An exposed strand poses a particular chemical problem: its backbone needs hydrogen-bond partners, while its side chains, some greasy and some charged, each need suitable neighbours. The site on our target, the preprotein translocase subunit SecB, presented just this mixture.

Here is the target: MMNLLDQFVLQHVQVSVLKAKLIHVSKDAGSQQAKVELNLTPRLMQTDSGDELPSYQVSARLSCKGGAEKDAGPKFVAQVGFEAIYQQVEGDPVDVSEFTANHASLTRQLYPLLQQELRMLLVRLGLEQIHLPFDLAAKVNSSEQDTIRISGALH

And here is the starting minibinder, of 92 residues: SLYARVRAIIEAEPDVPQAVKDAILAVFDDVFRRLDVISIEFDIIIKRSIDEDGDTDYDIYIDMRLVYRDDDGEVAEEDAEYFAREKQRRAQ

Predicted structure:
């Protein structure tokens, strides 16, 4: 109801990036939590007709790195990327800023798909012991009181 | 360098753990390695929460607007959003 994504259908998901590299093996491959980054980039798609409700393409990237200088485990990088097409099917047209505000809902829908593919890449590198976060979106709604902002404009 | 100036701004934040700064800087480092960035606008939002085990979770939202020189030498523009999560084990 309050989730604007309920007005959209996920029409298509296309794998666009599969990258994996094991840089250094380590015999100390104990359970370690890798650094995980999720990047979601929505873009309004041009419609075929002026009467159609908007479509959005979301470029979703999930990256996983291990073995930074502070870690003892194997050094690796892995990334999966999807292009997800969301078609609005009801309600008033949702503009790009309203659509982008659904970051948590987009994460909830897309992260499990990205995580599954990323886990398969890790298995192929022999890194099945690396644990990925269960649900990145679950912690987003904890508290608004502890927010820090950093901004800049440089040229 | 432009990256060095961005790094200085992020490193100057007093209330953000170094691991969180490093996670943020990894995003900017990747961008500056991939693109010949001419100018950048960025807005970083860091939300801190305490989970049921007492560990601190940092949810990091990064918006960027980039002006860069492409492979053909032409000026190009890109908007990007990044999300990252860092967990800091309870220290006390």
């Amino acid at each position: 109801m309050m989730n604007l994504l309920d007005q959209f259908v996920l029409q298509h998901v296309q794998v666009s990036v599969l990258k994996a590299k094991l840089i250094h093996v380590s015999k100390d491959a104990g359970s370690q939590q890798a650094k995980v980054e999720l990047n979601l980039t929505p873009r309004l798609m041009q419609t075929d007709s002026g009467d159609e409700l908007p479509s959005y393409q979301v470029s979703a990237r999930l990256s996983c790195k291990g073995g930074a200088e502070k870690d003892a485990g194997p050094k690796f990088v892995a990334q999966v990327g999807f292009e997800a097409i969301y078609q609005q099917v009801e309600g008033d047209p949702v503009d790009v800023s309203e659509f982008t505000a659904n970051h948590a809902s987009l994460t909830r829908q897309l992260y499990p798909l990205l995580q599954q593919e990323l886990r398969m890449l890790l298995v192929r590198l022999g890194l099945e012991q690396i644990h990925l976060p269960f649900d990145l979106a679950a912690k987003v709604n904890s508290s608004e009181q502890d927010t820090i902002r950093i901004s800049g404009a440089l040229h | 360098s432009l990256y060095a100036r961005v790094r200085a701004i992020i490193e100057a934040e007093p209330d953000v753990p170094q691991a969180v700064k490093d996670a943020i800087l990894a995003v900017f480092d990747d961008v500056f390695r991939r693109l010949d960035v001419i100018s950048i606008e960025f807005d970083i939002i860091i939300k801190r929460s305490i989970d049921e085990d007492g560990d601190t979770d940092y949810d990091i939202y990064i918006d960027m607007r980039l002006v860069y020189r492409d492979d053909d030498g032409e000026v190009a523009e890109e908007d990007a959003e990044y999300f990252a999560r860092e967990k800091q084990r309870r220290a006390q």

Every structure and effect I describe came from a computer's prediction of the interface, not from measurement.

At the start, the binder's first strand paired with the target's tail, from Asp146 to Leu154, and its first helix covered the target's Leu154. Each candidate carried substitutions in the best binder so far, which I'll call the parent.

We began with V6M+R48Y. The binder's helical Val6 rested on target Leu154, while Arg48, in the first strand, made a backbone hydrogen bond and a salt bridge with target Asp146. Expected binding was about the same, so the parent stayed. Met6 only grazed Leu154. Tyr48 kept the backbone bond and lay against target Asp146 and Ile148, perhaps offsetting the lost charge pair.

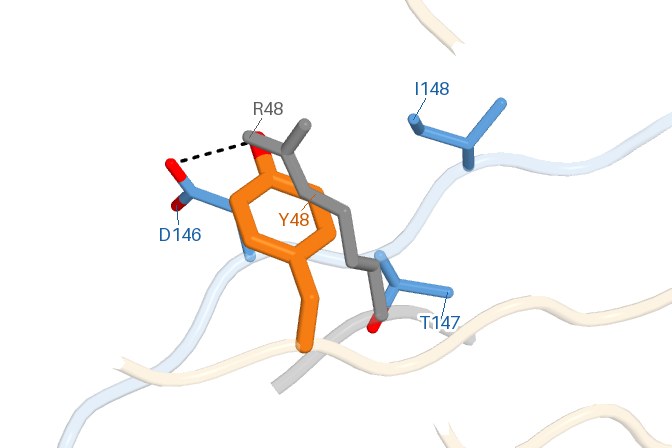
R48Y, old side chain gray and new orange, with target Asp146, Thr147 and Ile148 in blue. These views use one predicted model apiece and draw its polar contacts as dashes; the discussion ignores those that don't recur across predictions.

Next came E41Y+I45E+I46Y, all in the first strand. Glu41 touched target Ala153, Ile45 leaned on target Arg149, and Ile46 paired backbones with target Ile148. This candidate was expected to be a far weaker binder and was dropped. It could not be placed reliably, so no contacts identified the culprit.

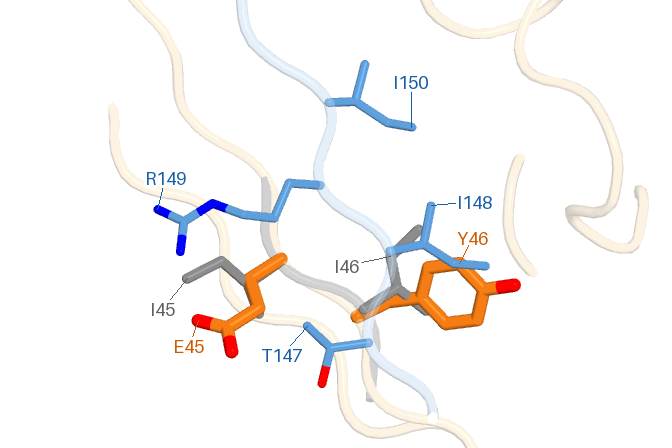
I45E+I46Y laid onto the parent's pose, beside target Thr147 through Ile150.

In E13D+E41M, the binder's loop residue Glu13 had touched target Ile148 and Ile150, and Glu41 target Ala153. Predicted strength hardly moved, and the parent remained. The shorter Asp13 reached only Ile150, while Met41 still met Ala153, suggesting that this contact needed no charge.

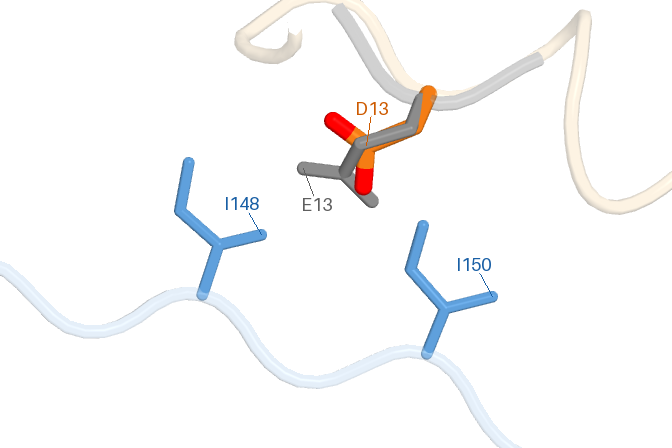
E13D near target Ile148 and Ile150, with the parent laid onto the new pose.

E13K+F83L changed that loop residue along with third-strand Phe83, which merely brushed target Leu136. The candidate was expected to bind no more strongly or weakly, and was not kept. Lys13 retained both isoleucine contacts and hydrogen-bonded to the backbone of target Arg149. Leu83 met target Val36 and Pro133, and the binder's Lys47 and Tyr61 reached target Lys139. Why these additions brought no gain was unclear.

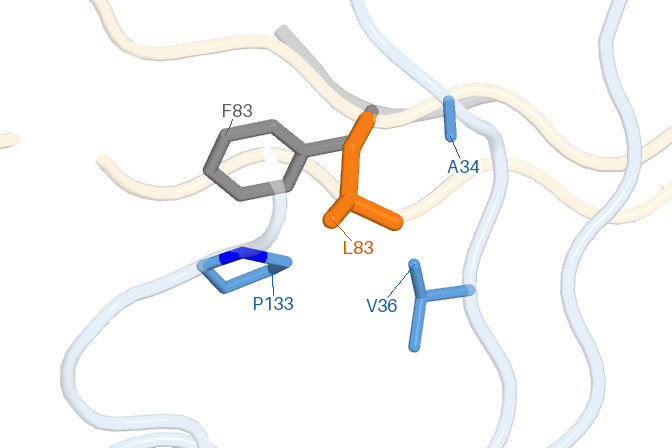
F83L near target Ala34, Val36 and Pro133, with the parent laid onto the new pose.

A80S altered a third-strand alanine that had no steady contact with the target. The result was expected to be a stronger binder, and it became the parent. Ser80 hydrogen-bonded to target Asn39. A small hydroxyl suits a neighbouring amide, and this one probably helped hold the third strand against the target.

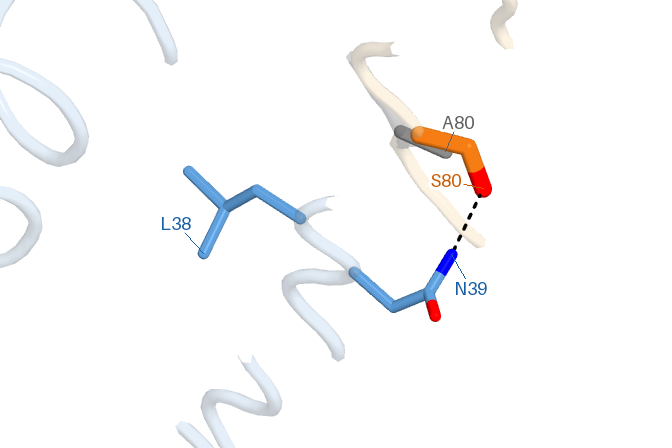
A80S beside target Leu38 and Asn39, with the old binder laid onto the new pose.

Then came F42H+I44V+R65L. The binder's Phe42 covered target Ile150, Ser151 and Gly152, Ile44 also touched Ile150, and second-strand Arg65 skimmed the target around Thr100. A weaker binder was predicted, so the parent stood. The backbone bonds survived, but His42 no longer covered Ile150, and Leu65 made no steady contact. Less hydrophobic cover for Ile150 was a plausible cause, though no substitution was tested alone.

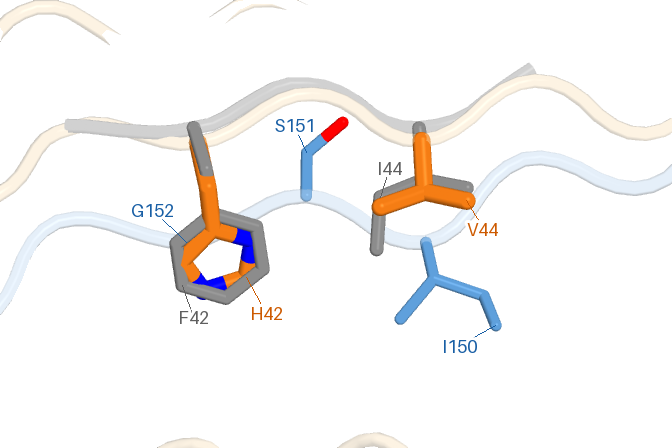
F42H+I44V with target Ile150, Ser151 and Gly152.

V6Y+R48H+F83L revisited the binder's Val6, on target Leu154, and Arg48, paired with target Asp146. Its Phe83 by now touched target Gln33, Pro133 and Leu136 and shared a backbone bond with Val36. This combination was expected to bind more weakly and was set aside. His48 lacked the salt bridge, Leu83 lay on Val36 and Leu136, and Tyr6 scarcely reached Leu154, which the binder's Ile9 also released. Since losing that bridge and introducing Leu83 had each been tolerated earlier, the bulky tyrosine was a reasonable suspect.

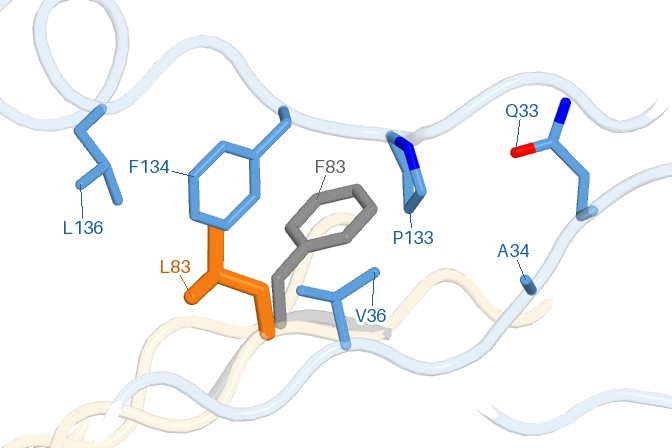
F83L among target Gln33, Val36, Pro133 and Leu136.

E77V+F83Y replaced the same phenylalanine together with third-strand Glu77, which lightly touched target Thr41, Ser97 and Thr100. Here the expectation was a stronger binder, and both substitutions were carried forward. Val77 settled against Thr100, while Tyr83 hydrogen-bonded to target Gln33 and kept the Pro133 contact and Val36 backbone bond. Either valine's fit against threonine or the ring's added hydroxyl could have helped.

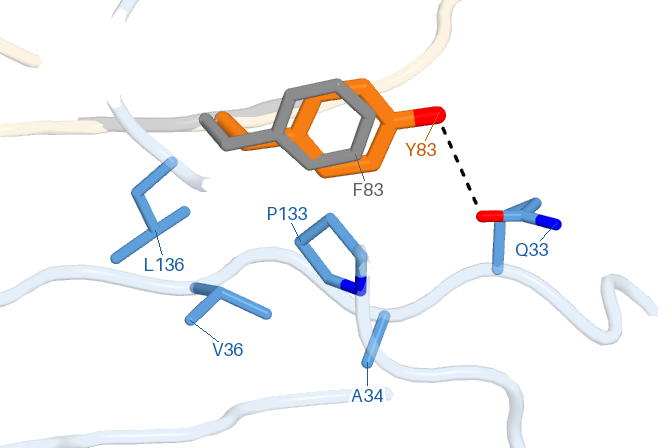
F83Y among target Gln33, Val36, Pro133 and Leu136.

On the same strand lay D79F+R85P. Asp79 paired backbones with target Leu40 and touched His103, and Arg85 rested on target Gln33. Expected to be a stronger binder, this candidate became the parent. Phe79 kept the pairing and spanned Thr100 and His103 on a target helix, and Pro85 touched target Gln33 and Ala34. The ring may have buried more surface, or proline may have stiffened the strand's end.

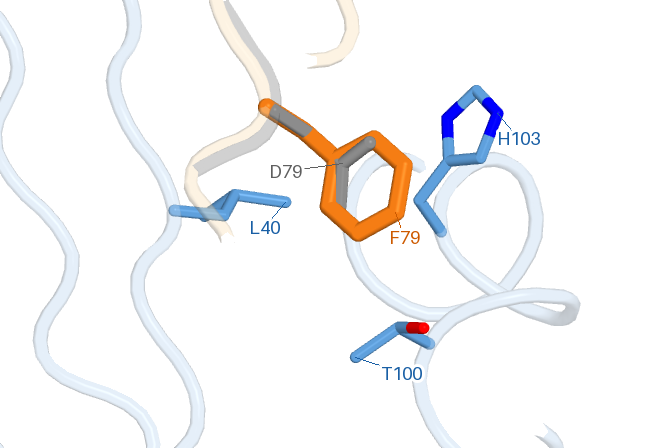
D79F with target Leu40, Thr100 and His103.

I9Y+E78Q involved the binder's helical Ile9, on target Leu154, and third-strand Glu78, hydrogen-bonded to target Asn39. Predicted binding was far weaker, and the parent was retained. Tyr9 still touched Leu154, but the pose shifted. Gln78 took over Phe79's backbone bond to target Leu40, and binder Asp63 lost its salt bridge to target Lys139. The strand seemed to have slipped out of register.

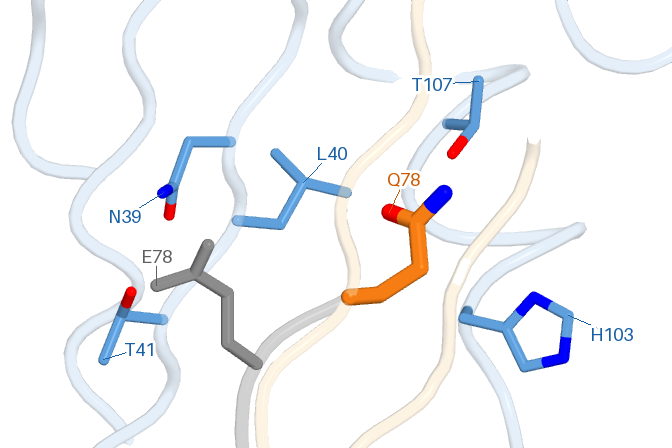
E78Q with target Asn39, Leu40, Thr41 and His103.

In V16R+D43L+Y82F, the binder's loop residue Val16 had touched target Ile148, Asp43 had grazed target Ile150 and Ser151, and Tyr82 had hydrogen-bonded to target Glu37. The candidate was expected to be a stronger binder, and all three substitutions were kept. Arg16 still touched Ile148, Leu43 made only glancing contacts, and Phe82 lay on Glu37 without the hydrogen bond. These contacts did not explain the gain.

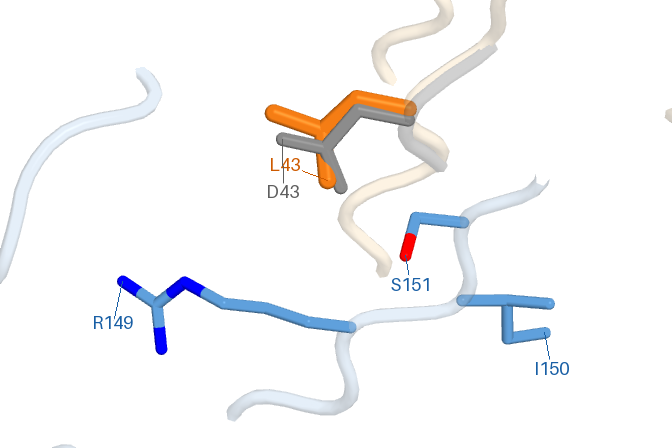
D43L beside target Arg149, Ile150 and Ser151.

D57N+A91P changed a second-strand residue and a loop residue, neither in steady contact with the target. Expected strength stayed level, leaving the parent in place. The new residues made no steady contact either, which probably explained the indifference.

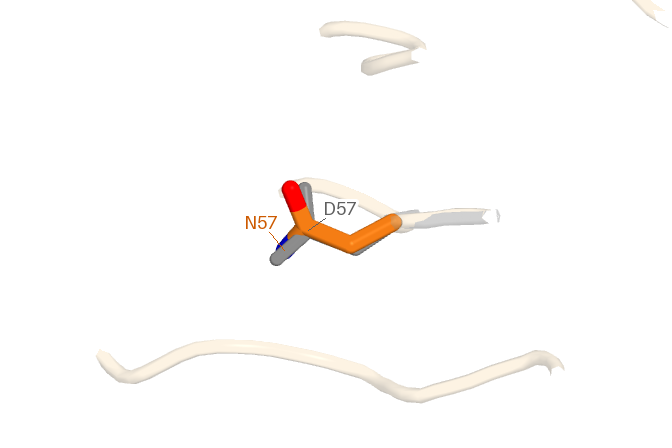
D57N, with no target residue near enough to draw.

With I38L+E81L, the binder's Ile38 had only brushed target His155. Third-strand Glu81, however, paired backbones with target Leu38, touched Leu136, hydrogen-bonded to Thr107 and formed a salt bridge with Lys139. A far weaker binder was expected, and the candidate was discarded. No dependable pose emerged, and the loss of glutamate's polar bonds seemed the likelier cause.

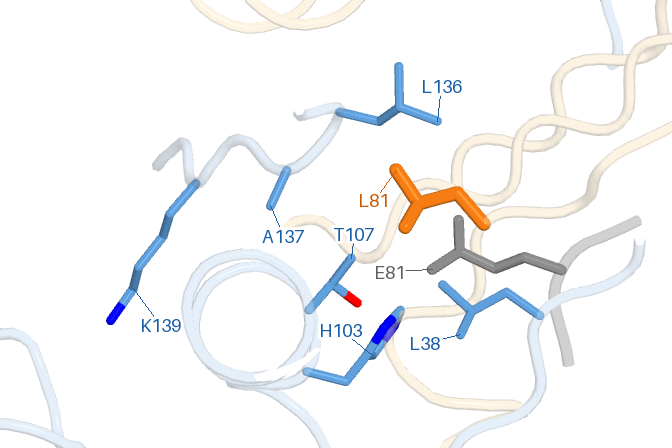
E81L among target Leu38, Thr107, Leu136 and Lys139.

E81L then appeared alone, replacing that partner of target Thr107 and Lys139. It too was expected to be a far weaker binder and was not kept. Again the binder could not be placed with confidence, so this substitution sufficed. Leucine can neither accept a side-chain hydrogen bond nor balance a lysine's charge, and the site apparently depended on one or both.

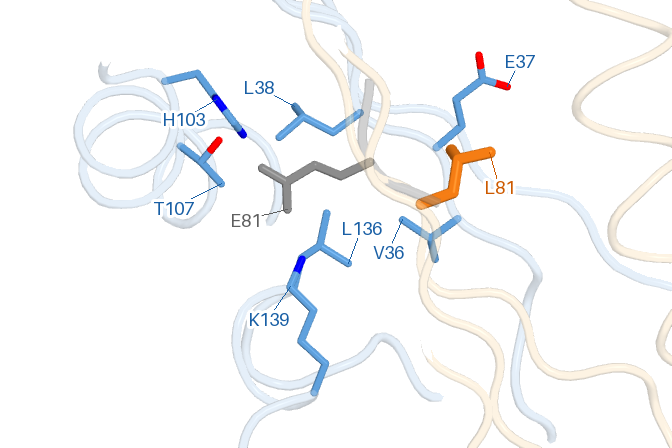
E81L laid onto the parent's pose, near target Leu38, Thr107 and Lys139.

L43E+E78Q changed the binder's Leu43, loosely beside target Arg149 through Ser151, and Glu78, the partner of target Asn39. Binding was expected to be far weaker, so the parent held. There was no trustworthy pose to inspect. Both candidates containing E78Q had fared badly, which pointed to Glu78 without isolating it.

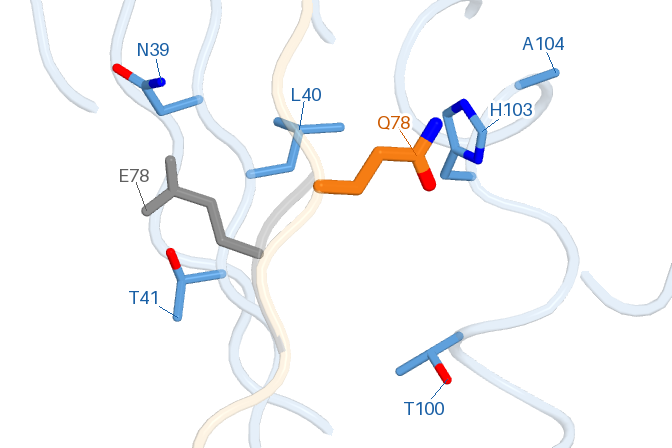
E78Q laid onto the parent's pose, near target Asn39, Leu40 and His103.

In R16A+K47N, the binder's Arg16 had rested on target Ile148, and Lys47 had hydrogen-bonded to the backbone of target Ala138. This candidate was expected to bind about as well as the parent, which stayed. Asn47 bonded to target Thr147 instead. Ala16 hardly reached Ile148, but the binder's Glu13, Asp15 and Ile46 now touched it, perhaps compensating.

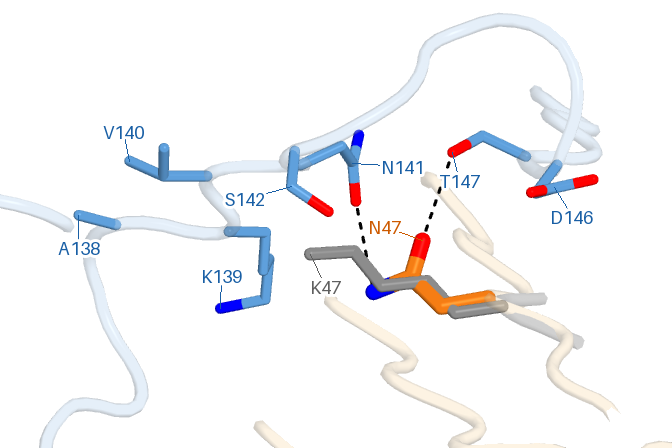
K47N near target Ala138, Lys139 and Thr147.

The best design therefore carried V16R+D43L+E77V+D79F+A80S+Y82F+F83Y+R85P. Its interface was confidently predicted, and it was expected to be a far stronger binder than the start.

Here is its sequence: SLYARVRAIIEAEPDRPQAVKDAILAVFDDVFRRLDVISIEFLIIIKRSIDEDGDTDYDIYIDMRLVYRDDDGEVAVEFSEFYAPEKQRRAQ

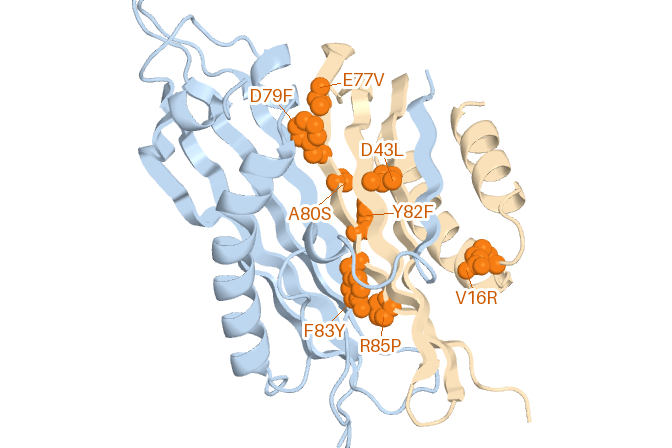
The final complex, target pale blue and binder pale orange, with side chains changed from the start as orange spheres.

So what did this target want? The predictions favored two stretches of backbone pairing. In one, binder positions 40 to 48 ran along the target's tail, with hydrophobic Phe42 and Ile44 on target Ile150 and aliphatic helix residues around target Leu154. In the other, binder positions 79, 81 and 83 paired with target Leu40, Leu38 and Val36.

On that third strand, the clearest preferences were glutamate at 81, facing target Thr107 and Lys139, and serine at 80, facing target Asn39. Grouped substitutions also supported keeping Glu78 and using Val77, Phe79, Tyr83 and Pro85. Binder positions 13, 16 and 47 were more forgiving. The predictions argued against a greasy replacement for Glu81 and, less certainly, against neutralizing Glu78, thinning the cover on target Ile150, or putting tyrosines beside target Leu154.